# Antibody Fv against 50S ribosomal protein L17

A lysine on a helix, with an arginine beside it, sits amid the site that this Fv is modelled to cover. The target is 50S ribosomal protein L17 from the unclassified Parcubacteria group. Every structure and effect here is computed, and none is measured.

Target: MRHRRAKFTLSRTPAERRALARKLGIALITHGKIATTPARAQFVRQFVEPLVTTAKANTLTSRRRLIAALGNRQAAALLLKRADAYRSRPGGYTRMTRLPTHRSGDHAPQVLIEFV

Starting Fv: VH: DVQLQESGPSLVKPSQTLSLTCSVTGDSISSGLWSWIRKFPGNRLEYMGYVNSSGRAYYNPSLKSRISITRDTSKNQYYLDLNSVTTEDTATYYCANDFAEYWGQGTLVTVSA VL: DIVLTQSPATLSVTPGNSVSLSCRASQSVLDSLHWYQQKSHESPRLLIKFATESYSGIPSRFSGSGSGTDFTLSINSVETEDFGMYFCQQFFSSSDTFGGGTKLEIK

Co-folded model of the target and the binder:
């Protein structure tokens, strides 16, 4: 059986990984859901879920941390609004659902990651 | 180019439900925030609430028992329902996106017996 | 709720002069504040995003400054088309609020 590479796309530099995390994170926050590979879905989950926890504090410090992490003031403001729905929830702000595989068989499985 | 257009009745009787539709073109309501804002006589603006990209809504606490904001992504429309209206609800109602970057034209709703 | 207090309520100005409009928040909103213009029978028009960023297509005579609790909209060399209402909006808290507005009118 062929091992899949690590879910975090280890062939990327640290700077490229940070840029990918921001891109996927901003997309997830803006659209509420994204379809991507299982590795990228797990990667963006690990990036975004701590940010929701930070956003729930709804403080000056938390907003500054969100802007620094996302590099985007609009996305930080959107996440602060979304986090209000999760105040009584200790974690698990996203879910992953497997999408139907293409018939060709060469395509990687698609996963939907979305806010619950 | 995002455009928002309010539609609905211009006159509502006290104790009835005010129902408005916002039709959106040039962007999908499945992303961002989609808001209702009203302007009272005397130029006071009130943020009423929003529906987000997941279909969850937030309501201004002053309206929470009376307000519902819903959406239909297949029609690219979102809706305002305000129950048990009084003459104090007479205002111009606007739909707006995100943090009010784009505004609809506004629709005057008068609550009168 | 975060209260936004705009002053003055009315500002009379001769075209060509410069003015400053104030918006004060009851608690810090960082830079989560927008400025709008609304002329009679029109929808609000976004002027300034995040306290200081000019919105696309807005004349350079409009500028925003401040952060935290004290915000200023400046209009250099007021033109006749600038008369109307000006509002600030905060979106830092989950319950957005607007200021009471400043009416800019011809002197």
């Amino acid at each position: 059986m062929r091992h899949r590479r690590a879910k975090f796309t280890l062939s990327r530099t640290p700077a490229e990984r940070r840029a990918l995390a921001r891109k996927l994170g901003i997309a997830l926050i803006t659209h509420g859901k994204i379809a991507t590979t299982p590795a990228r879905a797990q990667f963006v989950r690990q990036f975004v879920e701590p940010l929701v926890t930070t956003a729930k504090a709804n403080t000056l410090t938390s907003r500054r941390r969100l802007i620094a992490a996302l590099g985007n003031r609009q996305a930080a403001a959107l996440l602060l609004k979304r986090a209000d729905a999760y105040r009584s929830r200790p974690g698990g702000y996203t879910r992953m659902t497997r999408l139907p595989t293409h018939r060709s068989g060469d395509h990687a499985p698609q996963v939907l990651i979305e806010f619950v | 180019d995002v455009q928002l257009q309010e539609s609905g009745p211009s006159l509502v009787k006290p104790s009835q439900t005010l129902s408005l539709t916002c039709s959106v073109t040039g962007d999908s309501i499945s992303s961002g925030l989609w808001s209702w804002i009203r302007k009272f006589p005397g130029n006071r603006l009130e943020y009423m609430g929003y529906v987000n990209s997941s279909g969850r809504a937030y309501y201004n606490p002053s309206l929470k028992s009376r307000i519902s904001i819903t959406r239909d992504t297949s029609k690219n429309q979102y809706y305002l329902d305000l129950n048990s209206v009084t003459t104090e609800d007479t205002a111009t109602y606007y739909c707006a996106n995100d943090f009010a970057e784009y505004w609809g034209q506004g629709t005057l709703v008068t609550v009168s017996a | 709720d975060i209260v936004l207090t705009q002053s003055p309520a009315t500002l009379s100005v001769t075209p060509g002069n410069s003015v400053s409009l104030s918006c004060r928040a009851s608690q810090s909103v960082l830079d989560s504040l927008h400025w709008y213009q609304q002329k009679s029978h029109e929808s609000p028009r976004l002027l300034i995003k995040f306290a200081t960023e000019s919105y696309s297509g807005i004349p350079s005579r409009f500028s925003g400054s401040g952060s935290g609790t004290d915000f200023t909209l400046s209009i250099n060399s007021v033109e006749t088309e600038d008369f109307g209402m000006y509002f600030c909006q905060q979106f830092f808290s989950s319950s957005d609020t607007f200021g009471g507005g400043t009416k800019l009118e011809i002197k």

HC and LC mark the binder's heavy and light chains, each numbered sequentially. Residues with neither label belong to the target.

## HC Asn52Leu and HC Phe99Leu

This variant is a keeper, predicted to bind better than the start, and becomes the running best. In CDR-H2, HC Leu52 rests against Arg82, which the asparagine only grazed. In CDR-H3, HC Leu99 keeps the phenylalanine's contacts with Ala77, Leu78 and Lys81 but gives up Gln74. Leucine plausibly suits the nonpolar stems of these basic residues, though neither change can be credited alone.

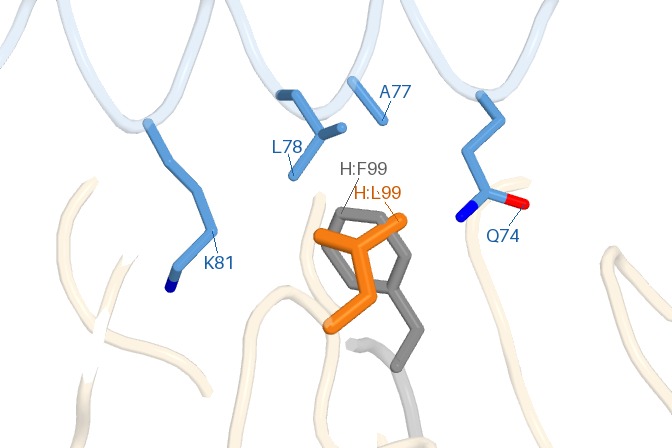
HC Phe99Leu beside Gln74, Ala77, Leu78 and Lys81, with the old side chain gray, the new one orange and the target blue. Here and below, any dashes link polar atoms that lie close in one sampled model; the text goes by what most predictions agree on, which may be fewer bonds.

## LC Leu30Trp

The binder is altered by LC Leu30Trp, and its predicted grip loosens. Both side chains at this CDR-L1 position touch Leu60, Arg63 and Arg64, so the contacts do not explain the loss. The indole may simply be too bulky.

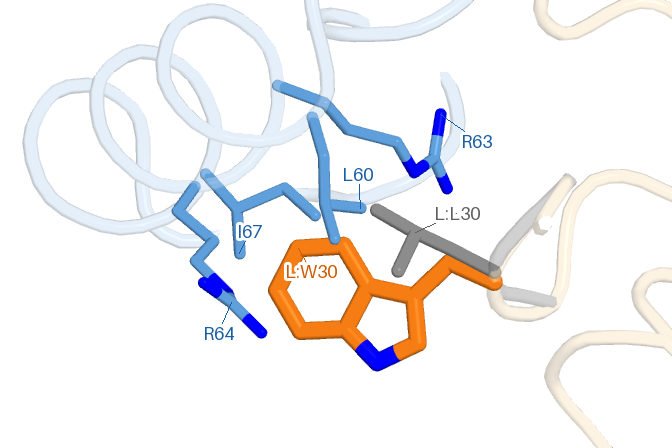
LC Leu30Trp with Leu60, Arg63 and Arg64.

## HC Leu52Asn and HC Leu99Pro

The binder with these changes is a weaker predicted hit than the running best. HC Asn52 again scarcely reaches Arg82, and HC Pro99 only brushes Gln74 and Leu78. Lost packing at both positions probably outweighs a new salt bridge from HC Asp98 to Lys81.

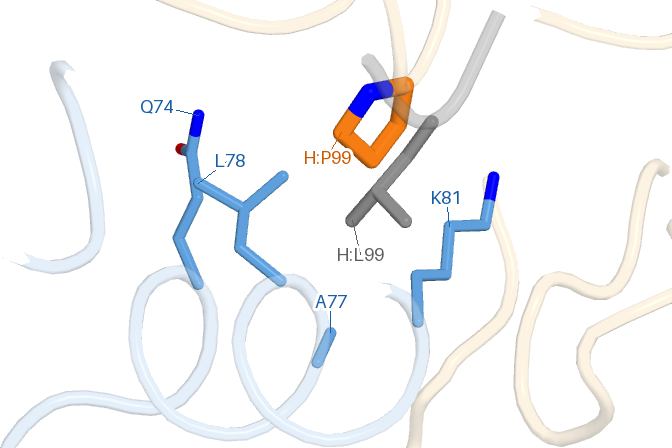
HC Leu99Pro with Gln74, Ala77, Leu78 and Lys81.

## HC Leu33Trp and LC Phe91Asp

This variant is dropped, with far worse predicted binding and no reliable placement on the target. Beforehand, HC Leu33 (CDR-H1) lies against Lys81, while LC Phe91 (CDR-L3) covers Ala77 and hydrogen-bonds to Arg63 through its backbone. Crowding by tryptophan or a charge against alanine could be responsible.

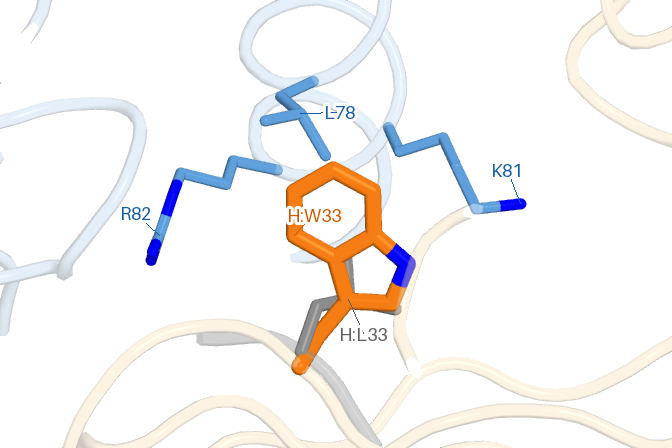
HC Leu33Trp laid onto the earlier pose, with Leu78, Lys81 and Arg82.

## HC Ser30Asp and LC Leu30Asp

These changes tighten the modelled grip, and both are carried forward. In CDR-H1, HC Asp30 turns a hydrogen bond with Lys33 into a salt bridge. LC Asp30 still touches Leu60 and Arg63 and now pairs with the charges of Arg63 and Arg64. Both acids complement basic surroundings, but their shares of the gain are unresolved.

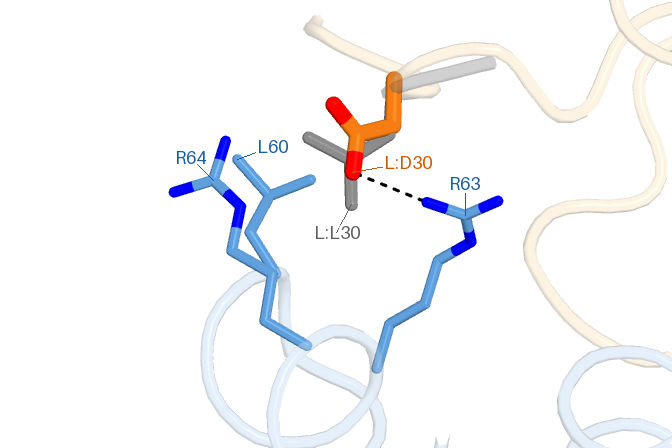
LC Leu30Asp with Leu60, Arg63 and Arg64.

## LC Glu53Gln and LC Ser94Asn

The binder with this pair is predicted to be weaker than the running best. Neutral LC Gln53 (CDR-L2) forfeits the salt bridge to Arg73. LC Asn94 (CDR-L3) still hydrogen-bonds to Asp84, but loses the serine's backbone bond to it and the contact with Lys81. Either loss could matter.

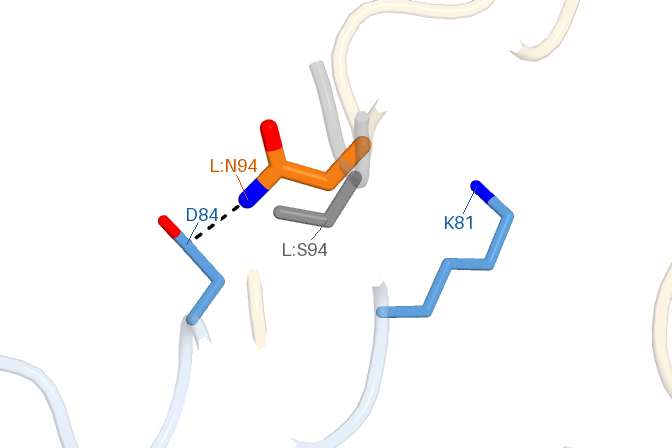
LC Ser94Asn with Lys81 and Asp84.

## HC Tyr50Arg

The HC Tyr50Arg variant is expected to bind better and becomes the running best. The CDR-H2 tyrosine hydrogen-bonded to the backbone of Lys81 and Arg82 and lay against Lys81 and Ala85. Arginine keeps both Lys81 interactions and adds a salt bridge to Asp84. Reaching this acid in a largely basic site apparently repays the cost of sitting near Lys81's positive charge.

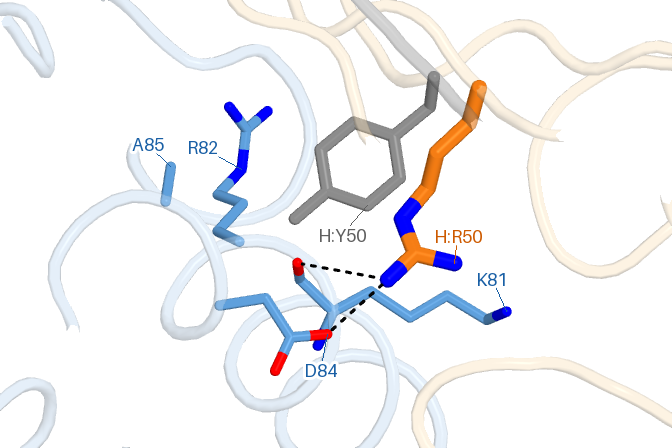
HC Tyr50Arg with Lys81, Arg82, Asp84 and Ala85.

## HC Asp30Phe and HC Leu33Ser

These CDR-H1 changes loosen the predicted grip. HC Phe30 leans on Lys33 but cannot form a salt bridge. HC Ser33 hardly reaches Arg82, whereas leucine nestled against both it and Lys81. A charge pair and nonpolar packing disappear together, so the cause cannot be narrowed to one.

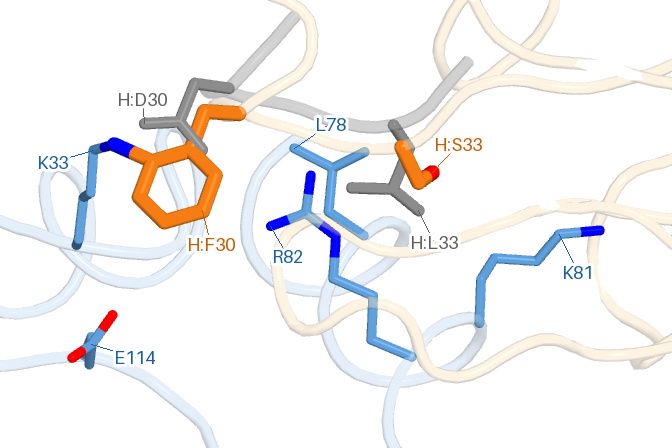
HC Asp30Phe and HC Leu33Ser with Lys33, Leu78, Lys81 and Arg82.

## HC Ser53Gln and LC Ser93His

The binder with these changes is a comparable predicted hit, and the running best stays. HC Gln53 (CDR-H2) retains the hydrogen bond to Arg82 and adds bonds to the backbone of Gly32 and Phe115. LC His93 (CDR-L3), like the serine, only skims Asn58. The new bonds may merely replace bonds to water.

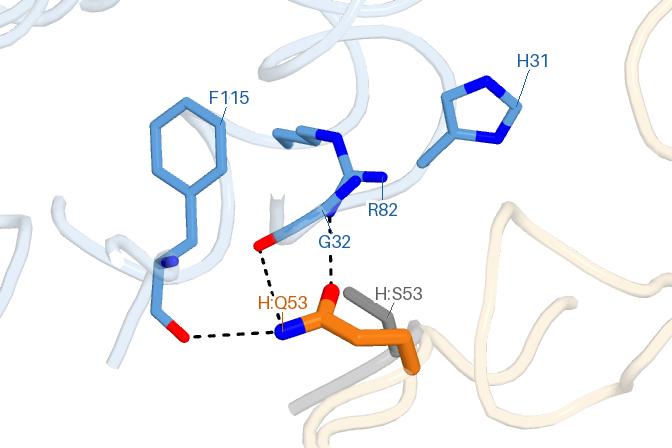
HC Ser53Gln with His31, Gly32, Arg82 and Phe115.

## HC Gly32Gln

This variant is dropped, as it is predicted to bind worse. The CDR-H1 glycine makes a backbone-to-backbone hydrogen bond with His31, while glutamine makes only glancing contact with Thr30, His31 and Arg82. Hydrogen bonds from HC Ser31 to His31 and HC Ser53 to Arg82 also vanish. Glycine probably lets the loop approach closely.

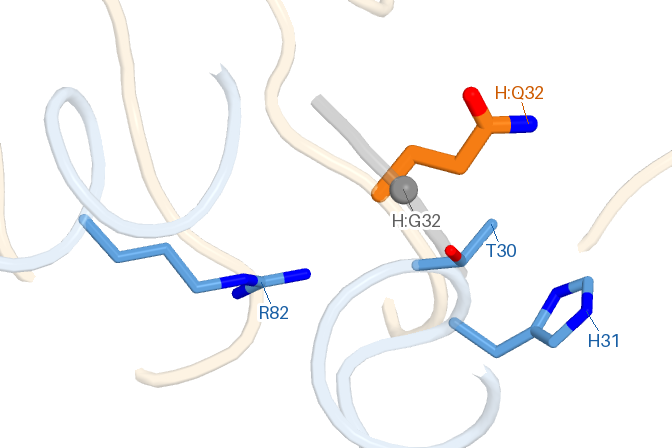
HC Gly32Gln with Thr30, His31 and Arg82.

## LC Phe50Asp and LC Phe92Tyr

These changes greatly loosen the predicted grip, leaving no trustworthy model of the complex. In the running best, LC Phe50 (CDR-L2) lies along Arg73 and Gln74, and LC Phe92 (CDR-L3) against Thr59, Leu60 and Arg63. Removing the first ring or adding a hydroxyl to the second may disrupt that packing.

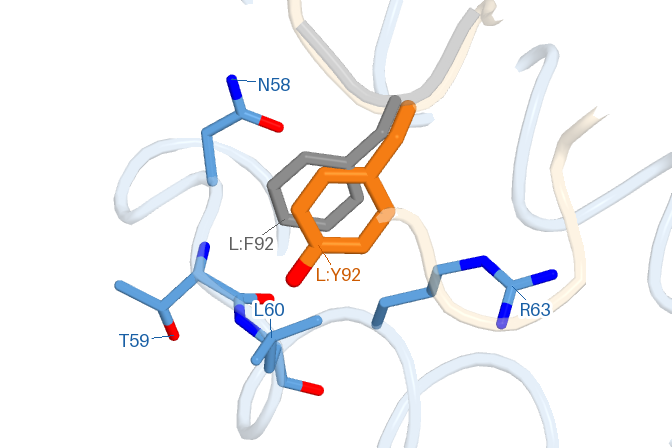
LC Phe92Tyr laid onto the earlier pose, with Thr59, Leu60 and Arg63.

## LC Asp31Asn and LC Phe92Leu

The binder with this pair is a far weaker predicted hit, and its position on the target is uncertain. Asparagine lacks the charge with which LC Asp31 (CDR-L1) bridges Arg63 and Arg73, and leucine offers less surface than the LC Phe92 ring. Both changes may contribute.

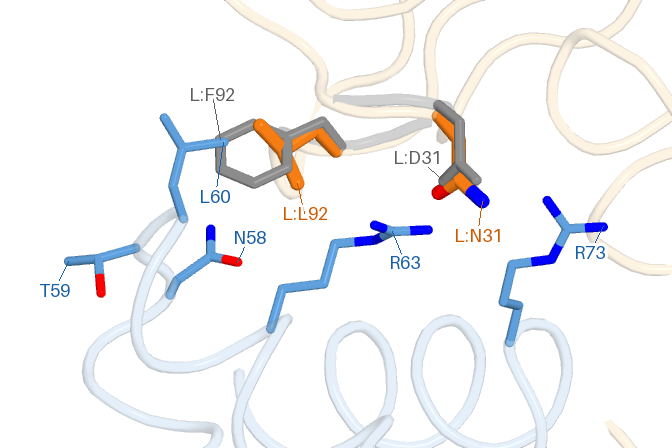
LC Asp31Asn and LC Phe92Leu laid onto the earlier pose, with Leu60, Arg63 and Arg73.

## LC Asp30Gly

The LC Asp30Gly variant brings no predicted gain or loss, so the aspartate stays. Glycine gives up the salt bridges to Arg63 and Arg64 and keeps only faint contact with Leu60. Those bridges therefore seem dispensable, and the earlier gain may owe more to HC Asp30 or to removing the leucine.

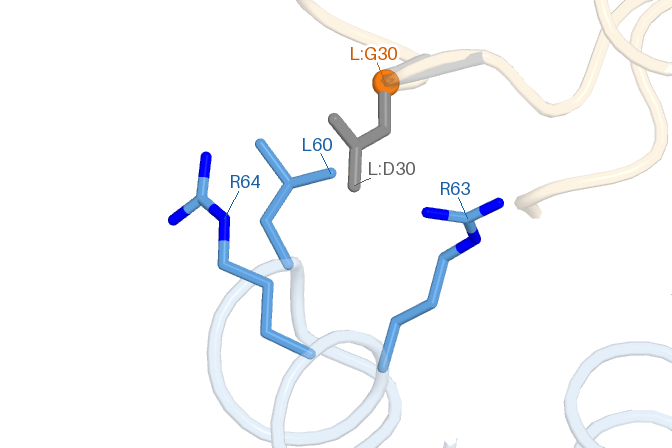
LC Asp30Gly with Leu60, Arg63 and Arg64.

## LC Phe92Asp

The binder is altered by LC Phe92Asp alone, and its predicted grip loosens sharply, with no dependable binding geometry. Even near Arg63, an acid apparently cannot replace a ring that also covers Thr59 and Leu60.

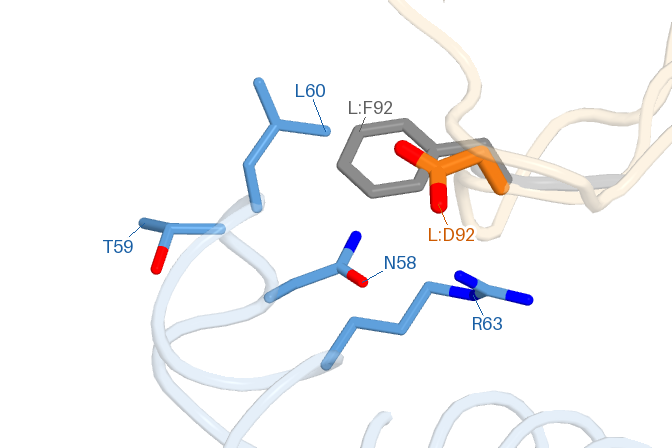
LC Phe92Asp laid onto the earlier pose, with Thr59, Leu60 and Arg63.

## LC Asp31Arg

The binder with LC Asp31Arg is predicted to be far weaker than the running best and cannot be placed with confidence. A long, positive side chain replaces the acid shared by Arg63 and Arg73, likely turning attraction into repulsion.

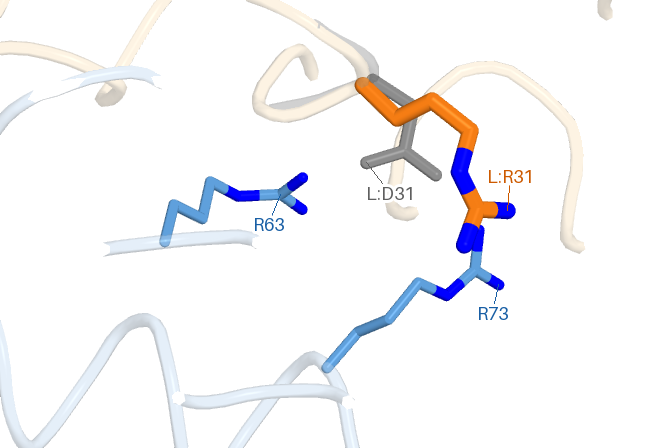
LC Asp31Arg laid onto the earlier pose, with Arg63 and Arg73.

## What the target wants

The best design overall carries HC Ser30Asp, HC Tyr50Arg, HC Asn52Leu, HC Phe99Leu and LC Leu30Asp. It is predicted to bind far better than the start, with a confidently modelled interface.

Final Fv: VH: DVQLQESGPSLVKPSQTLSLTCSVTGDSIDSGLWSWIRKFPGNRLEYMGRVLSSGRAYYNPSLKSRISITRDTSKNQYYLDLNSVTTEDTATYYCANDLAEYWGQGTLVTVSA VL: DIVLTQSPATLSVTPGNSVSLSCRASQSVDDSLHWYQQKSHESPRLLIKFATESYSGIPSRFSGSGSGTDFTLSINSVETEDFGMYFCQQFFSSSDTFGGGTKLEIK

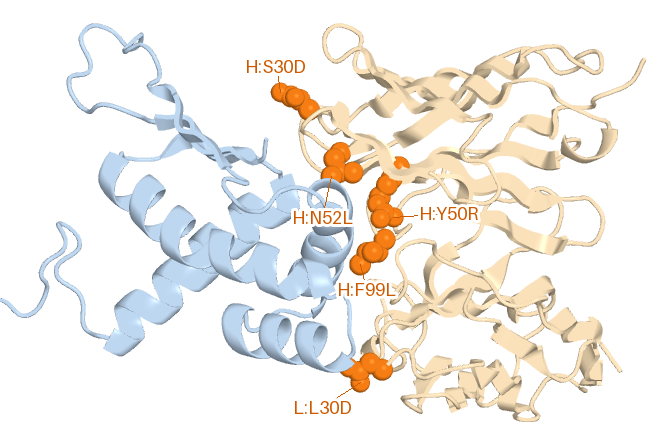
The final complex, with the target pale blue, the binder pale orange and the changed side chains as orange spheres.

The predictions favor well-placed charges: an acid at LC 31 for Arg63 and Arg73, and arginine at HC 50 for Asp84. Acids at HC 30 for Lys33 and LC 53 for Arg73 also look useful, on evidence from paired changes only.

They favor phenylalanine at LC 92 over Thr59, Leu60 and Arg63, and glycine at HC 32 beside His31. Paired changes also support leucines at HC 33, 52 and 99 along the helix bearing Lys81 and Arg82, and keeping the rings at LC 50 and 91.

They disfavor bulk at LC 30 or HC 32, a positive charge at LC 31, and trading interface rings for acids, however basic the site.